The target is a YlxR domain-containing protein from Bacillota.

Target sequence: MKVRKVPLRKCVGCQESFPKADLLRVVLTPEGHIELDMRGKMNGRGAYLCRQLSCLQTARKRKSLERALKTSIPDDVYEKLEESMPREAGSVAKPDV

Starting binder sequence: DDEEIEELEEELAELQDMFEDFLDWLREARDDDDESDKRRAMRFRRFFRREVQKFAKEIRGNEELQKELIELFNEFDNAFEEFLQ

The predicted pose of the binder on its target:
Amino acid sequence: MKVRKVPLRKCVGCQESFPKADLLRVVLTPEGHIELDMRGKMNGRGAYLCRQLSCLQTARKRKSLERALKTSIPDDVYEKLEESMPREAGSVAKPDV
Amino acid sequence: DDEEIEELEEELAELQDMFEDFLDWLREARDDDDESDKRRAMRFRRFFRREVQKFAKEIRGNEELQKELIELFNEFDNAFEEFLQ
Repeated sequence: MKVRKVPLRKCVGCQESFPKADLLRVVLTPEGHIELDMRGKMNGRGAYLCRQLSCLQTARKRKSLERALKTSIPDDVYEKLEESMPREAGSVAKPDV
Repeated sequence: DDEEIEELEEELAELQDMFEDFLDWLREARDDDDESDKRRAMRFRRFFRREVQKFAKEIRGNEELQKELIELFNEFDNAFEEFLQ
């Protein structure tokens, strides 16, 4: 077995690379469903986003998720993904007024 | 064509990533010995083999990537056969 590289992935929103564990994974399952893989246990082709709504919205505008997953994504699926995004992902928390 | 090679290497890394995620899932499924997990594993096997076949066509003429793909698929096939035992 080859020496494994540090598992970095590119956020399809901001196009920056981060450790895979720090990103949200969106999965195209073998059944053709597009779901947010919160636990990392879903099988399929993955695309990765920072835990920020802004990165998902940027990816939606640019069709970056569609290119990464090699499939079309309906608006209602995007709306579900946006509802599932953590409000404040992985950074210094700010008070939400 | 450096951009094309980079895209091919990224696809191989994604295939490796799908395999590694599947291996992690297989370890848990073997502990459960659930019939629905067997069906899910068979579906993923078909899906993964199809993705490997598509990529193999894209890398014809790239002997180094072909060797890596063959190694990945052999590891996958071995892990799947162990699961079926």

All structures and effects on binding described here come from a prediction model and are presumably reasonable estimates, but none has been measured.

## Mutant 1

E11K+D17W replaces two acids in helix 1 of the starting binder, the first parent. E11 forms salt bridges with target R45 and K70, while D17 pairs with target R9 and K20 and hydrogen-bonds to Y48. The mutant is a far poorer predicted binder, with no reliable placement on the target. Charge reversal and added bulk beside basic residues could each be responsible.

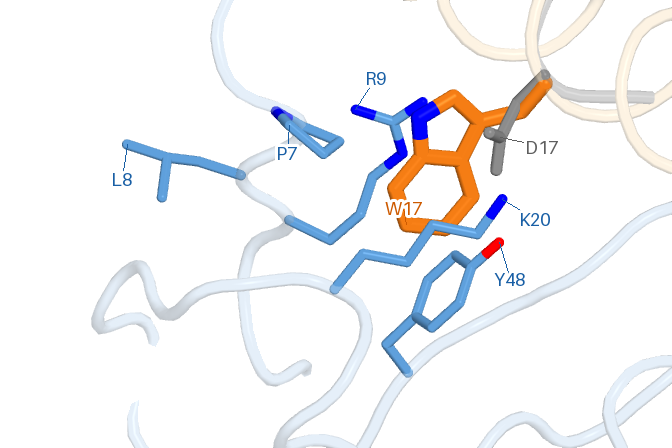
D17W overlaid on the parent's pose near target R9, K20 and Y48, with the old side chain gray, the new one orange and target residues blue. These views use one predicted model apiece and draw its polar contacts as dashes; the description keeps to bonds found in a majority of the models.

## Mutant 2

In E11R+E20D+E28L+F47M, E11 is again replaced, along with E20, which has no stable contact, and E28, which grazes target K41. F47, in helix 2, packs against target P30 and G44. These mutations are predicted to impair binding severely, and the model cannot settle on a complex. Arginine facing target R45 and K70 is a plausible cause, as is loss of the aromatic ring.

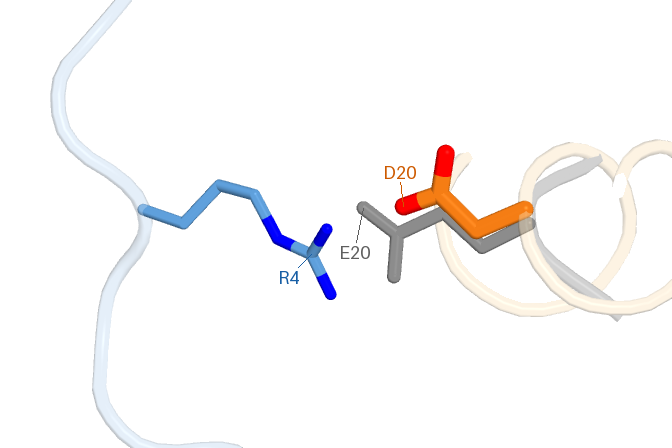
E20D overlaid on the parent's pose, with target R4.

## Mutant 3

E10L+R40Y+F47L alters F47 and two peripheral residues: E10 in helix 1 brushes target K10, and R40 in helix 2 brushes target N43. Predicted binding is much weaker, and no dependable binding mode emerges. Because F47 has the only substantial contacts among them, leucine may cover target P30 and G44 inadequately, although the other mutations could contribute.

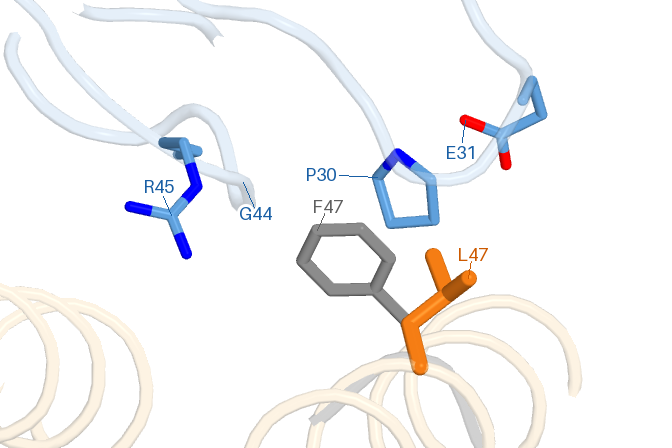
F47L overlaid on the parent's pose, with target P30, E31, G44 and R45.

## Mutant 4

D17I+D24W removes the helix 1 aspartate that engages target R9, K20 and Y48, and another with no lasting contact. The result is a better predicted binder and becomes the parent. I17 keeps only packing against target R9, while W24 lies against target G40. Elsewhere, binder E14 gains a salt bridge to K70, A29 meets K41 and F44 meets G44. Broader packing along this target loop may outweigh the lost polar contacts.

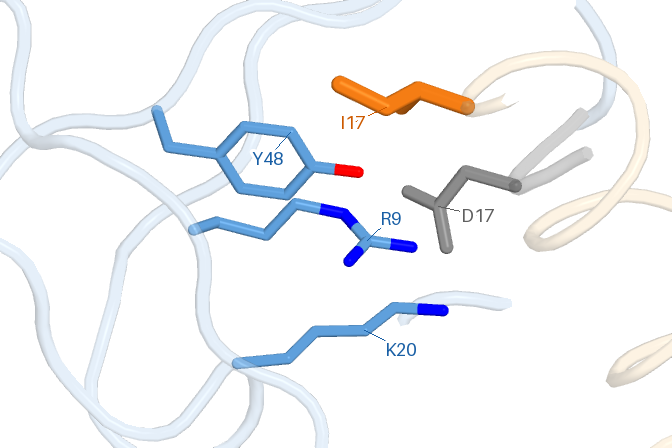
D17I beside target R9, K20 and Y48.

## Mutant 5

E11R+E14D+D21R+F44V changes three helix 1 acids. E11 and E14 pair with target R45 and K70, and D21 with R9, K20 and R25. In helix 2, F44 rests on target N43 and G44. The combination is predicted to impair binding greatly and leaves the binder's position uncertain. The new arginines face positively charged patches, so repulsion is a likely explanation.

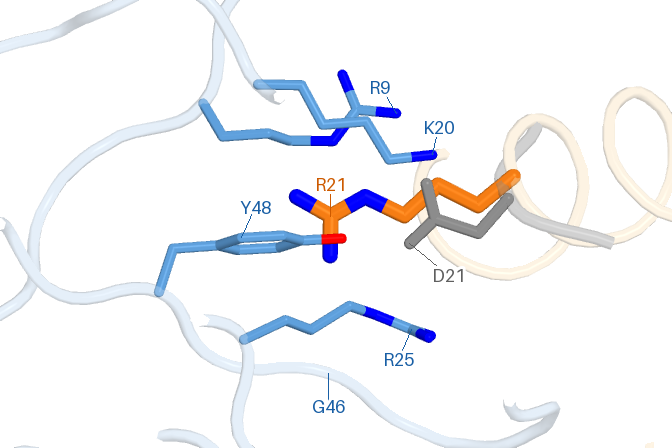
D21R overlaid on the parent's pose, with target R9, K20, R25 and Y48.

## Mutant 6

E11D+E14F+R43E+F44V revisits E11, E14 and F44 and reverses the charge of helix 2 residue R43, which packs on target P30 and pairs with E31. This is a much poorer predicted binder, lacking a credible docked structure. Aspartate may be too short to bridge target R45 and K70, and E43 may repel target E31, but the effects cannot be separated.

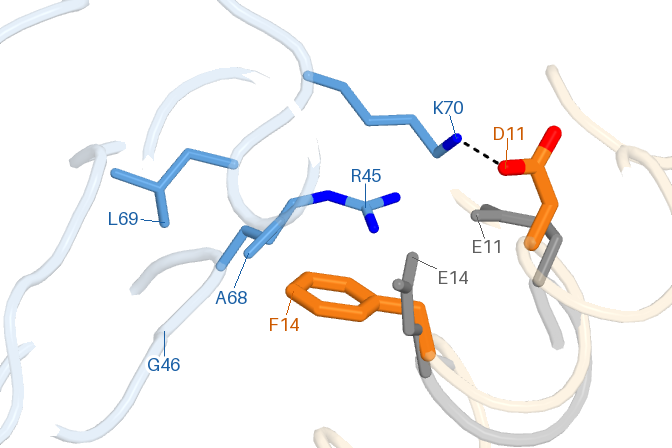
E14F and E11D, with target R45, A68 and K70.

## Mutant 7

E11K+M18I+F22Q+R40L combines charge reversal at E11 with replacement of M18, which packs from helix 1 onto target G44 and R45. F22 lightly touches target N43, and R40 hydrogen-bonds to the backbone of target K41. Predicted binding falls sharply, with no well-defined complex. K11 is again suspect, and branched isoleucine may fit the glycine surface less well than flexible methionine.

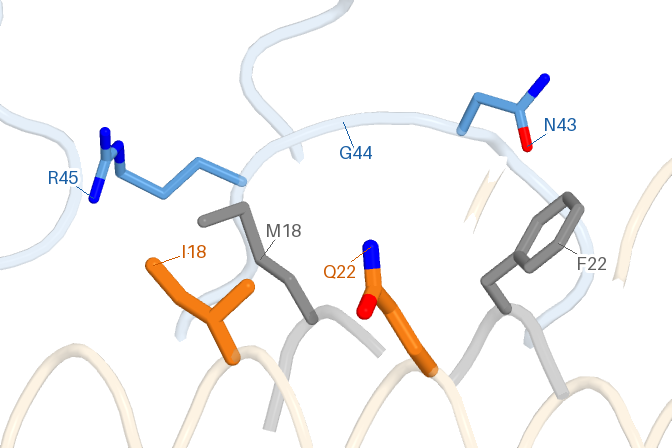
M18I and F22Q, with target N43, G44 and R45.

## Mutant 8

I17D+D21N restores aspartate where I17 packs on target R9, and neutralizes D21, a partner of target R9, K20, R25 and Y48. The pair is predicted to improve binding and is carried forward.

The binder shifts on the target. D17 recovers its bonds to R9, K20 and Y48, while N21 hydrogen-bonds to the backbone of G40 and M42 and packs on K41. Binder E10 now pairs with K10, E20 loses R9, and E14 trades its salt bridges for packing on R45 and a hydrogen bond to the G46 backbone. One acid may suffice at this basic patch, leaving the neutral amide free to engage the neighboring loop.

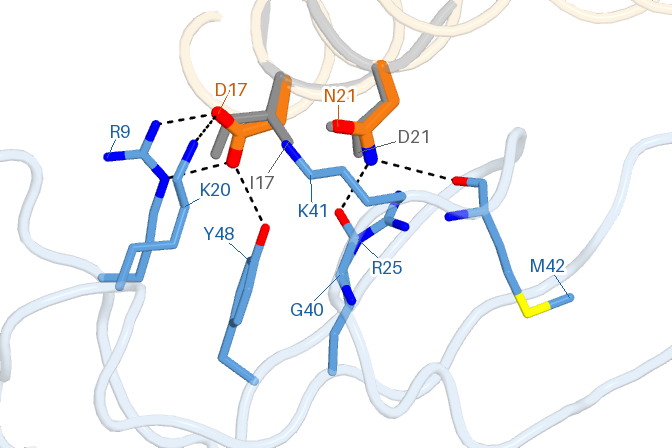
D21N and I17D with the parent overlaid on the mutant's pose, showing target R9, K20, R25, G40, M42 and Y48.

## Mutant 9

E11M+E14M removes the charges from E11, still paired with target R45 and K70, and E14, one helical turn away against target R45 and G46. The mutant is a far poorer predicted binder, and its placement is unreliable. No positive charge is introduced, which suggests that simply losing an acidic group here can be costly.

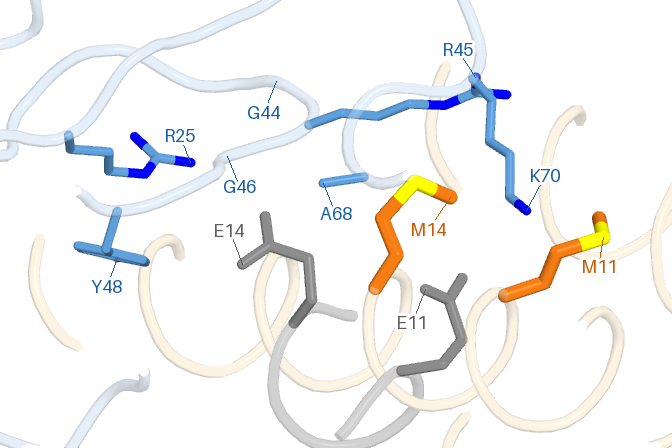
E14M and E11M, with target R45, G46, Y48 and K70.

## Mutant 10

E10Q+E11K+W24M+E58D affects the E10 salt bridge to target K10, the E11 bridges to R45 and K70, and W24 packing on K41. E58, in helix 2, only skims target K70. The set is predicted to impair binding heavily and yields no trustworthy pose. Lysine at binder position 11 again offers the simplest explanation.

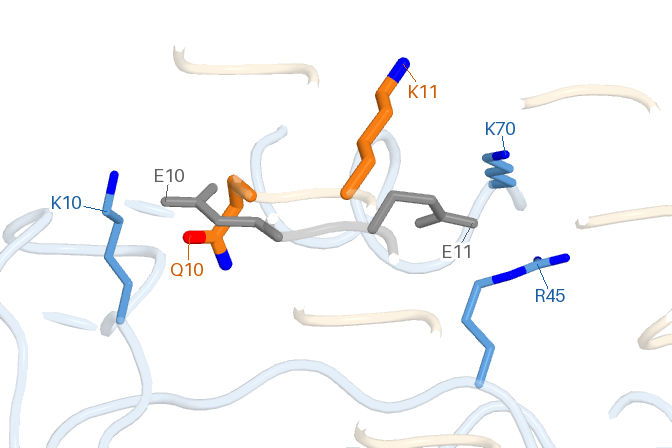
E11K and E10Q, with target K10, R45 and K70.

## Mutant 11

L15F+E20D+F47M+E51R changes two helix 1 residues with marginal contacts, L15 to target R45 and E20 to target K20. In helix 2, F47 covers target P30 and G44, and E51 pairs with R45. A much poorer predicted binder results, without a convincing complex. Although E11 is intact, R51 probably repels target R45, and methionine may substitute poorly for the flat ring.

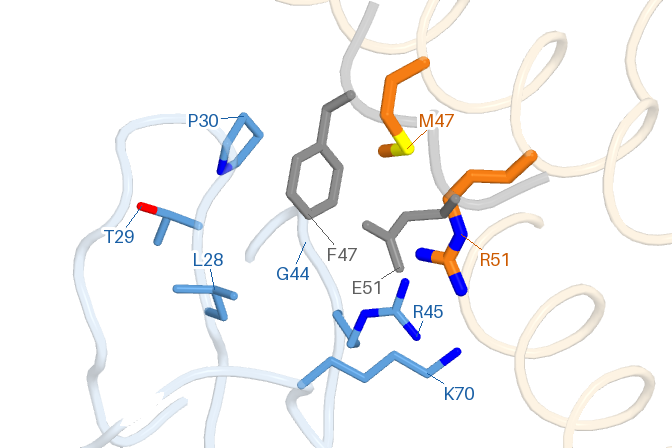
F47M and E51R, with target L28, P30, G44 and R45.

## Mutant 12

E14I+L23A+W24E+F44A replaces E14, which lies against target R45 and G46, and L23, which has no persistent contact. It also removes the rings of W24 and F44 from target K41 and N43, respectively. This mutant is a better predicted binder and takes over as parent.

I14 packs on target R45 and Y48, E24 forms a salt bridge with K41, and A44 touches P30; A23 stays clear of the target. Binder F47 gains contacts with L28 and R45, perhaps because the smaller residue 44 lets helix 2 settle closer. Position 14 evidently can do without a charge, which points to E11M as the likelier problem in mutant 9.

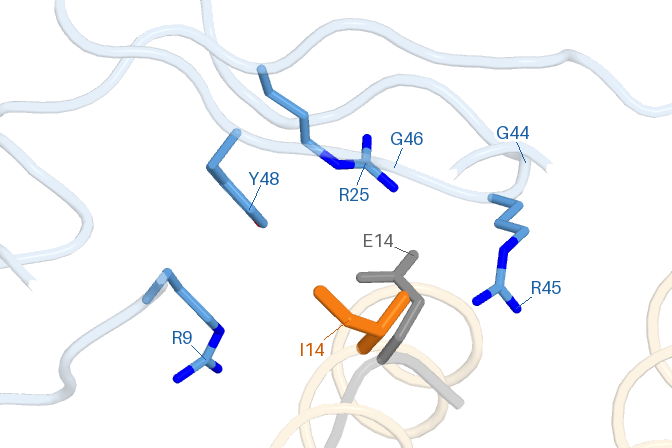
E14I, with target R9, R25, R45, G46 and Y48.

## Mutant 13

D1S+W25F+R40E alters the non-contacting N-terminal residue, W25 in helix 1, which packs on target N43, and R40, now paired with target E31. The mutations are predicted to improve binding, and all are retained.

F25 preserves the N43 packing, E40 hydrogen-bonds to the same asparagine, and S1 remains free. Binder D17 exchanges K20 for R25 and packs on Y48, while E20 regains R9; I14 loses Y48, and N21 its bond to G40. A smaller ring and a hydrogen-bond acceptor may together suit target N43, although neither is tested alone.

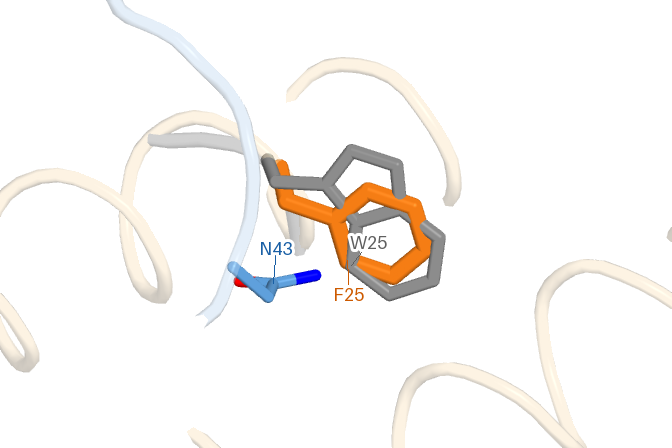
W25F beside target N43, with the parent overlaid on the mutant's pose.

## Mutant 14

E20D+E51R+E58K changes glutamates in both helices, paired with target R9, R45 and K70, respectively. Predicted binding deteriorates greatly, and the model finds no secure arrangement. The helix 2 mutations place like charges opposite R45 and K70, probably turning attraction into repulsion. The shorter D20 may also struggle to reach R9.

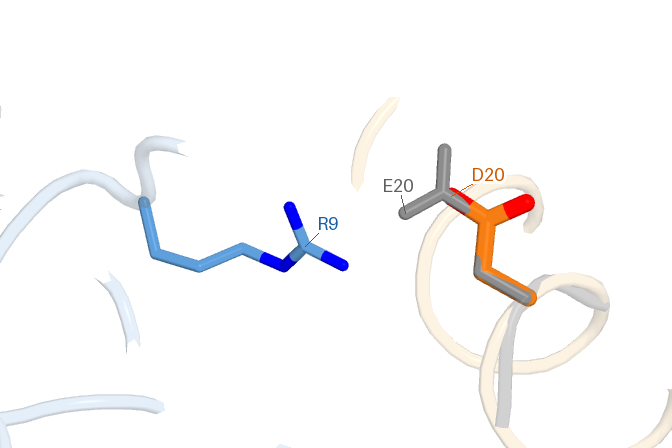
E20D overlaid on the parent's pose, with target R9.

## Mutant 15

L8W+E10A+E24V+A29R lies entirely in helix 1. Of the original residues, only E10 has a stable contact in this parent, its salt bridge to target K10. The mutant is a poorer predicted binder, though it still docks. None of the new side chains engages the target steadily. Binder D17 and E20 turn to K20, giving up R25 and R9, respectively. The lost K10 pairing and a less negative binder may both matter.

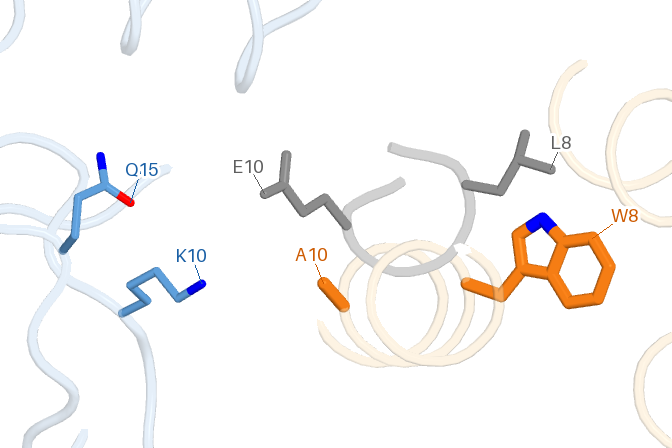
E10A and L8W, with target K10 and Q15.

## Mutant 16

L12M+A13L changes adjacent helix 1 residues, neither in sustained contact with the target. Predicted binding is essentially unchanged, and the parent is kept. The new side chains also stay out of the interface, which probably explains the tolerance; binder N21 merely adds packing on target R25.

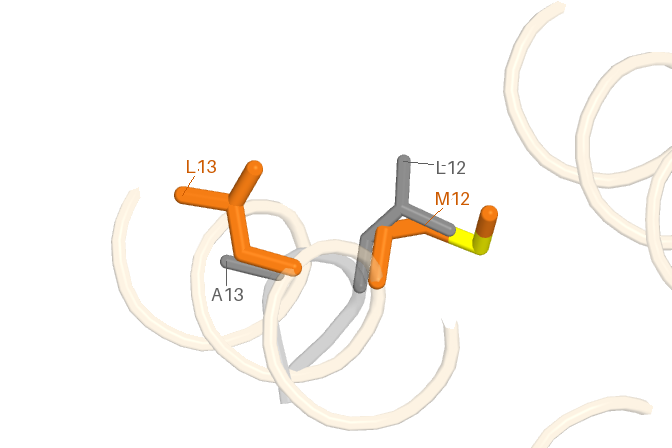
L12M and A13L, with no target residue close enough to show.

## Mutant 17

I14R+F25V+F47L replaces three hydrophobic interface residues: I14 on target R45 and A68, F25 on N43, and F47 on P30, G44 and R45. They are together predicted to impair binding drastically, and no pose is well supported. R14 would bring positive charge beside target R45, while valine and leucine probably cover less surface than the rings they replace.

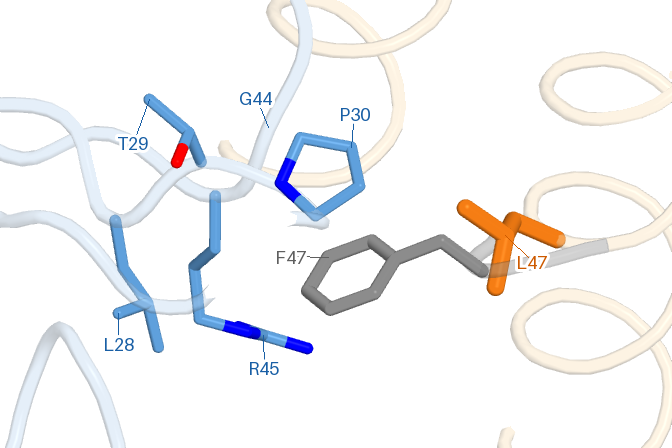
F47L, with target L28, P30, G44 and R45.

## Mutant 18

M42R+R49V changes two helix 2 residues that lack regular target contacts. The mutant is about as good a predicted binder as the parent and is not adopted. Neither new residue joins the interface, although binder D17 adds packing on target R9 and N21 on R25. The mutations leave the net charge unchanged and apparently lie too far from the target to matter.

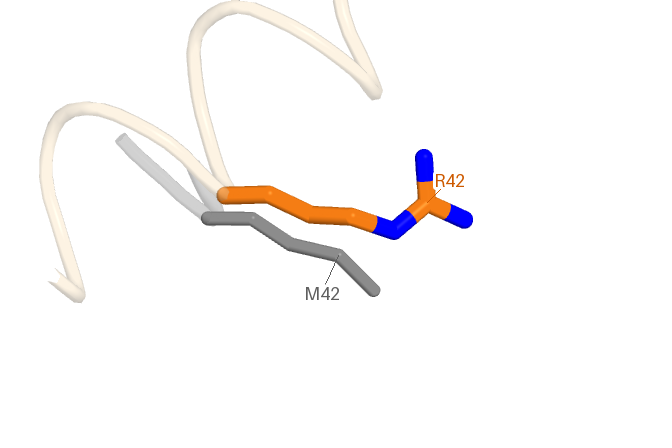
M42R, with no target residue close enough to show.

## Final design

Mutant 13 is the best design overall, a far better predicted binder than the start, with a confidently modelled interface. Its net mutations are D1S+E14I+D21N+L23A+D24E+W25F+R40E+F44A.

Final binder sequence: SDEEIEELEEELAILQDMFENFAEFLREARDDDDESDKREAMRARRFFRREVQKFAKEIRGNEELQKELIELFNEFDNAFEEFLQ

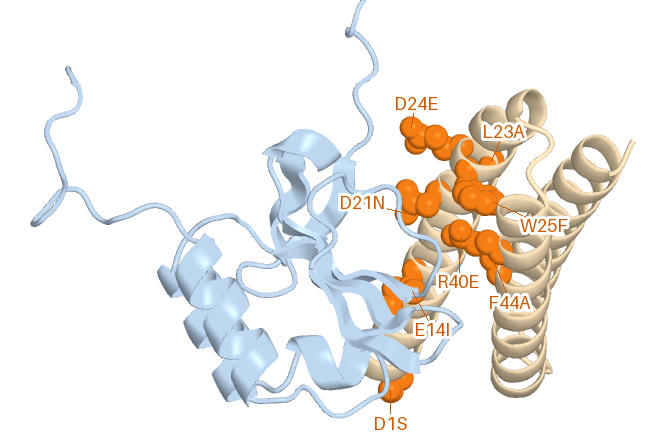
The complete final complex, with the target pale blue, the binder pale orange and side chains that differ from the start as orange spheres.

The predictions favor a binder that meets this basic surface with well-placed acids. Binder E11 bridges target R45 and K70, supported by E51 at R45 and E58 at K70. D17 engages R9, R25 and Y48, while E10, E20 and E28 pair with K10, R9 and K41, respectively. The exception is binder R43, whose positive charge suits target E31.

Among these charges, the predictions favor hydrophobic packing: binder I14 on target R45 and A68, M18 on G44 and R45, F25 on N43, and F47 on P30, G44 and R45. A small residue at binder position 44 and a hydrogen-bonding E40 are compatible with target N43. Neutral asparagine suits binder position 21, and bonds to target K20 in the final model. Binder positions 12, 13, 42 and 49 appear tolerant.

The predictions argue against replacing binder E11, even with aspartate, removing the F47 ring, or placing basic residues at binder positions 14, 21, 51 or 58. Every mutant carrying such a change is a far poorer predicted binder, but each also carries other mutations, so the individual assignments remain inferences.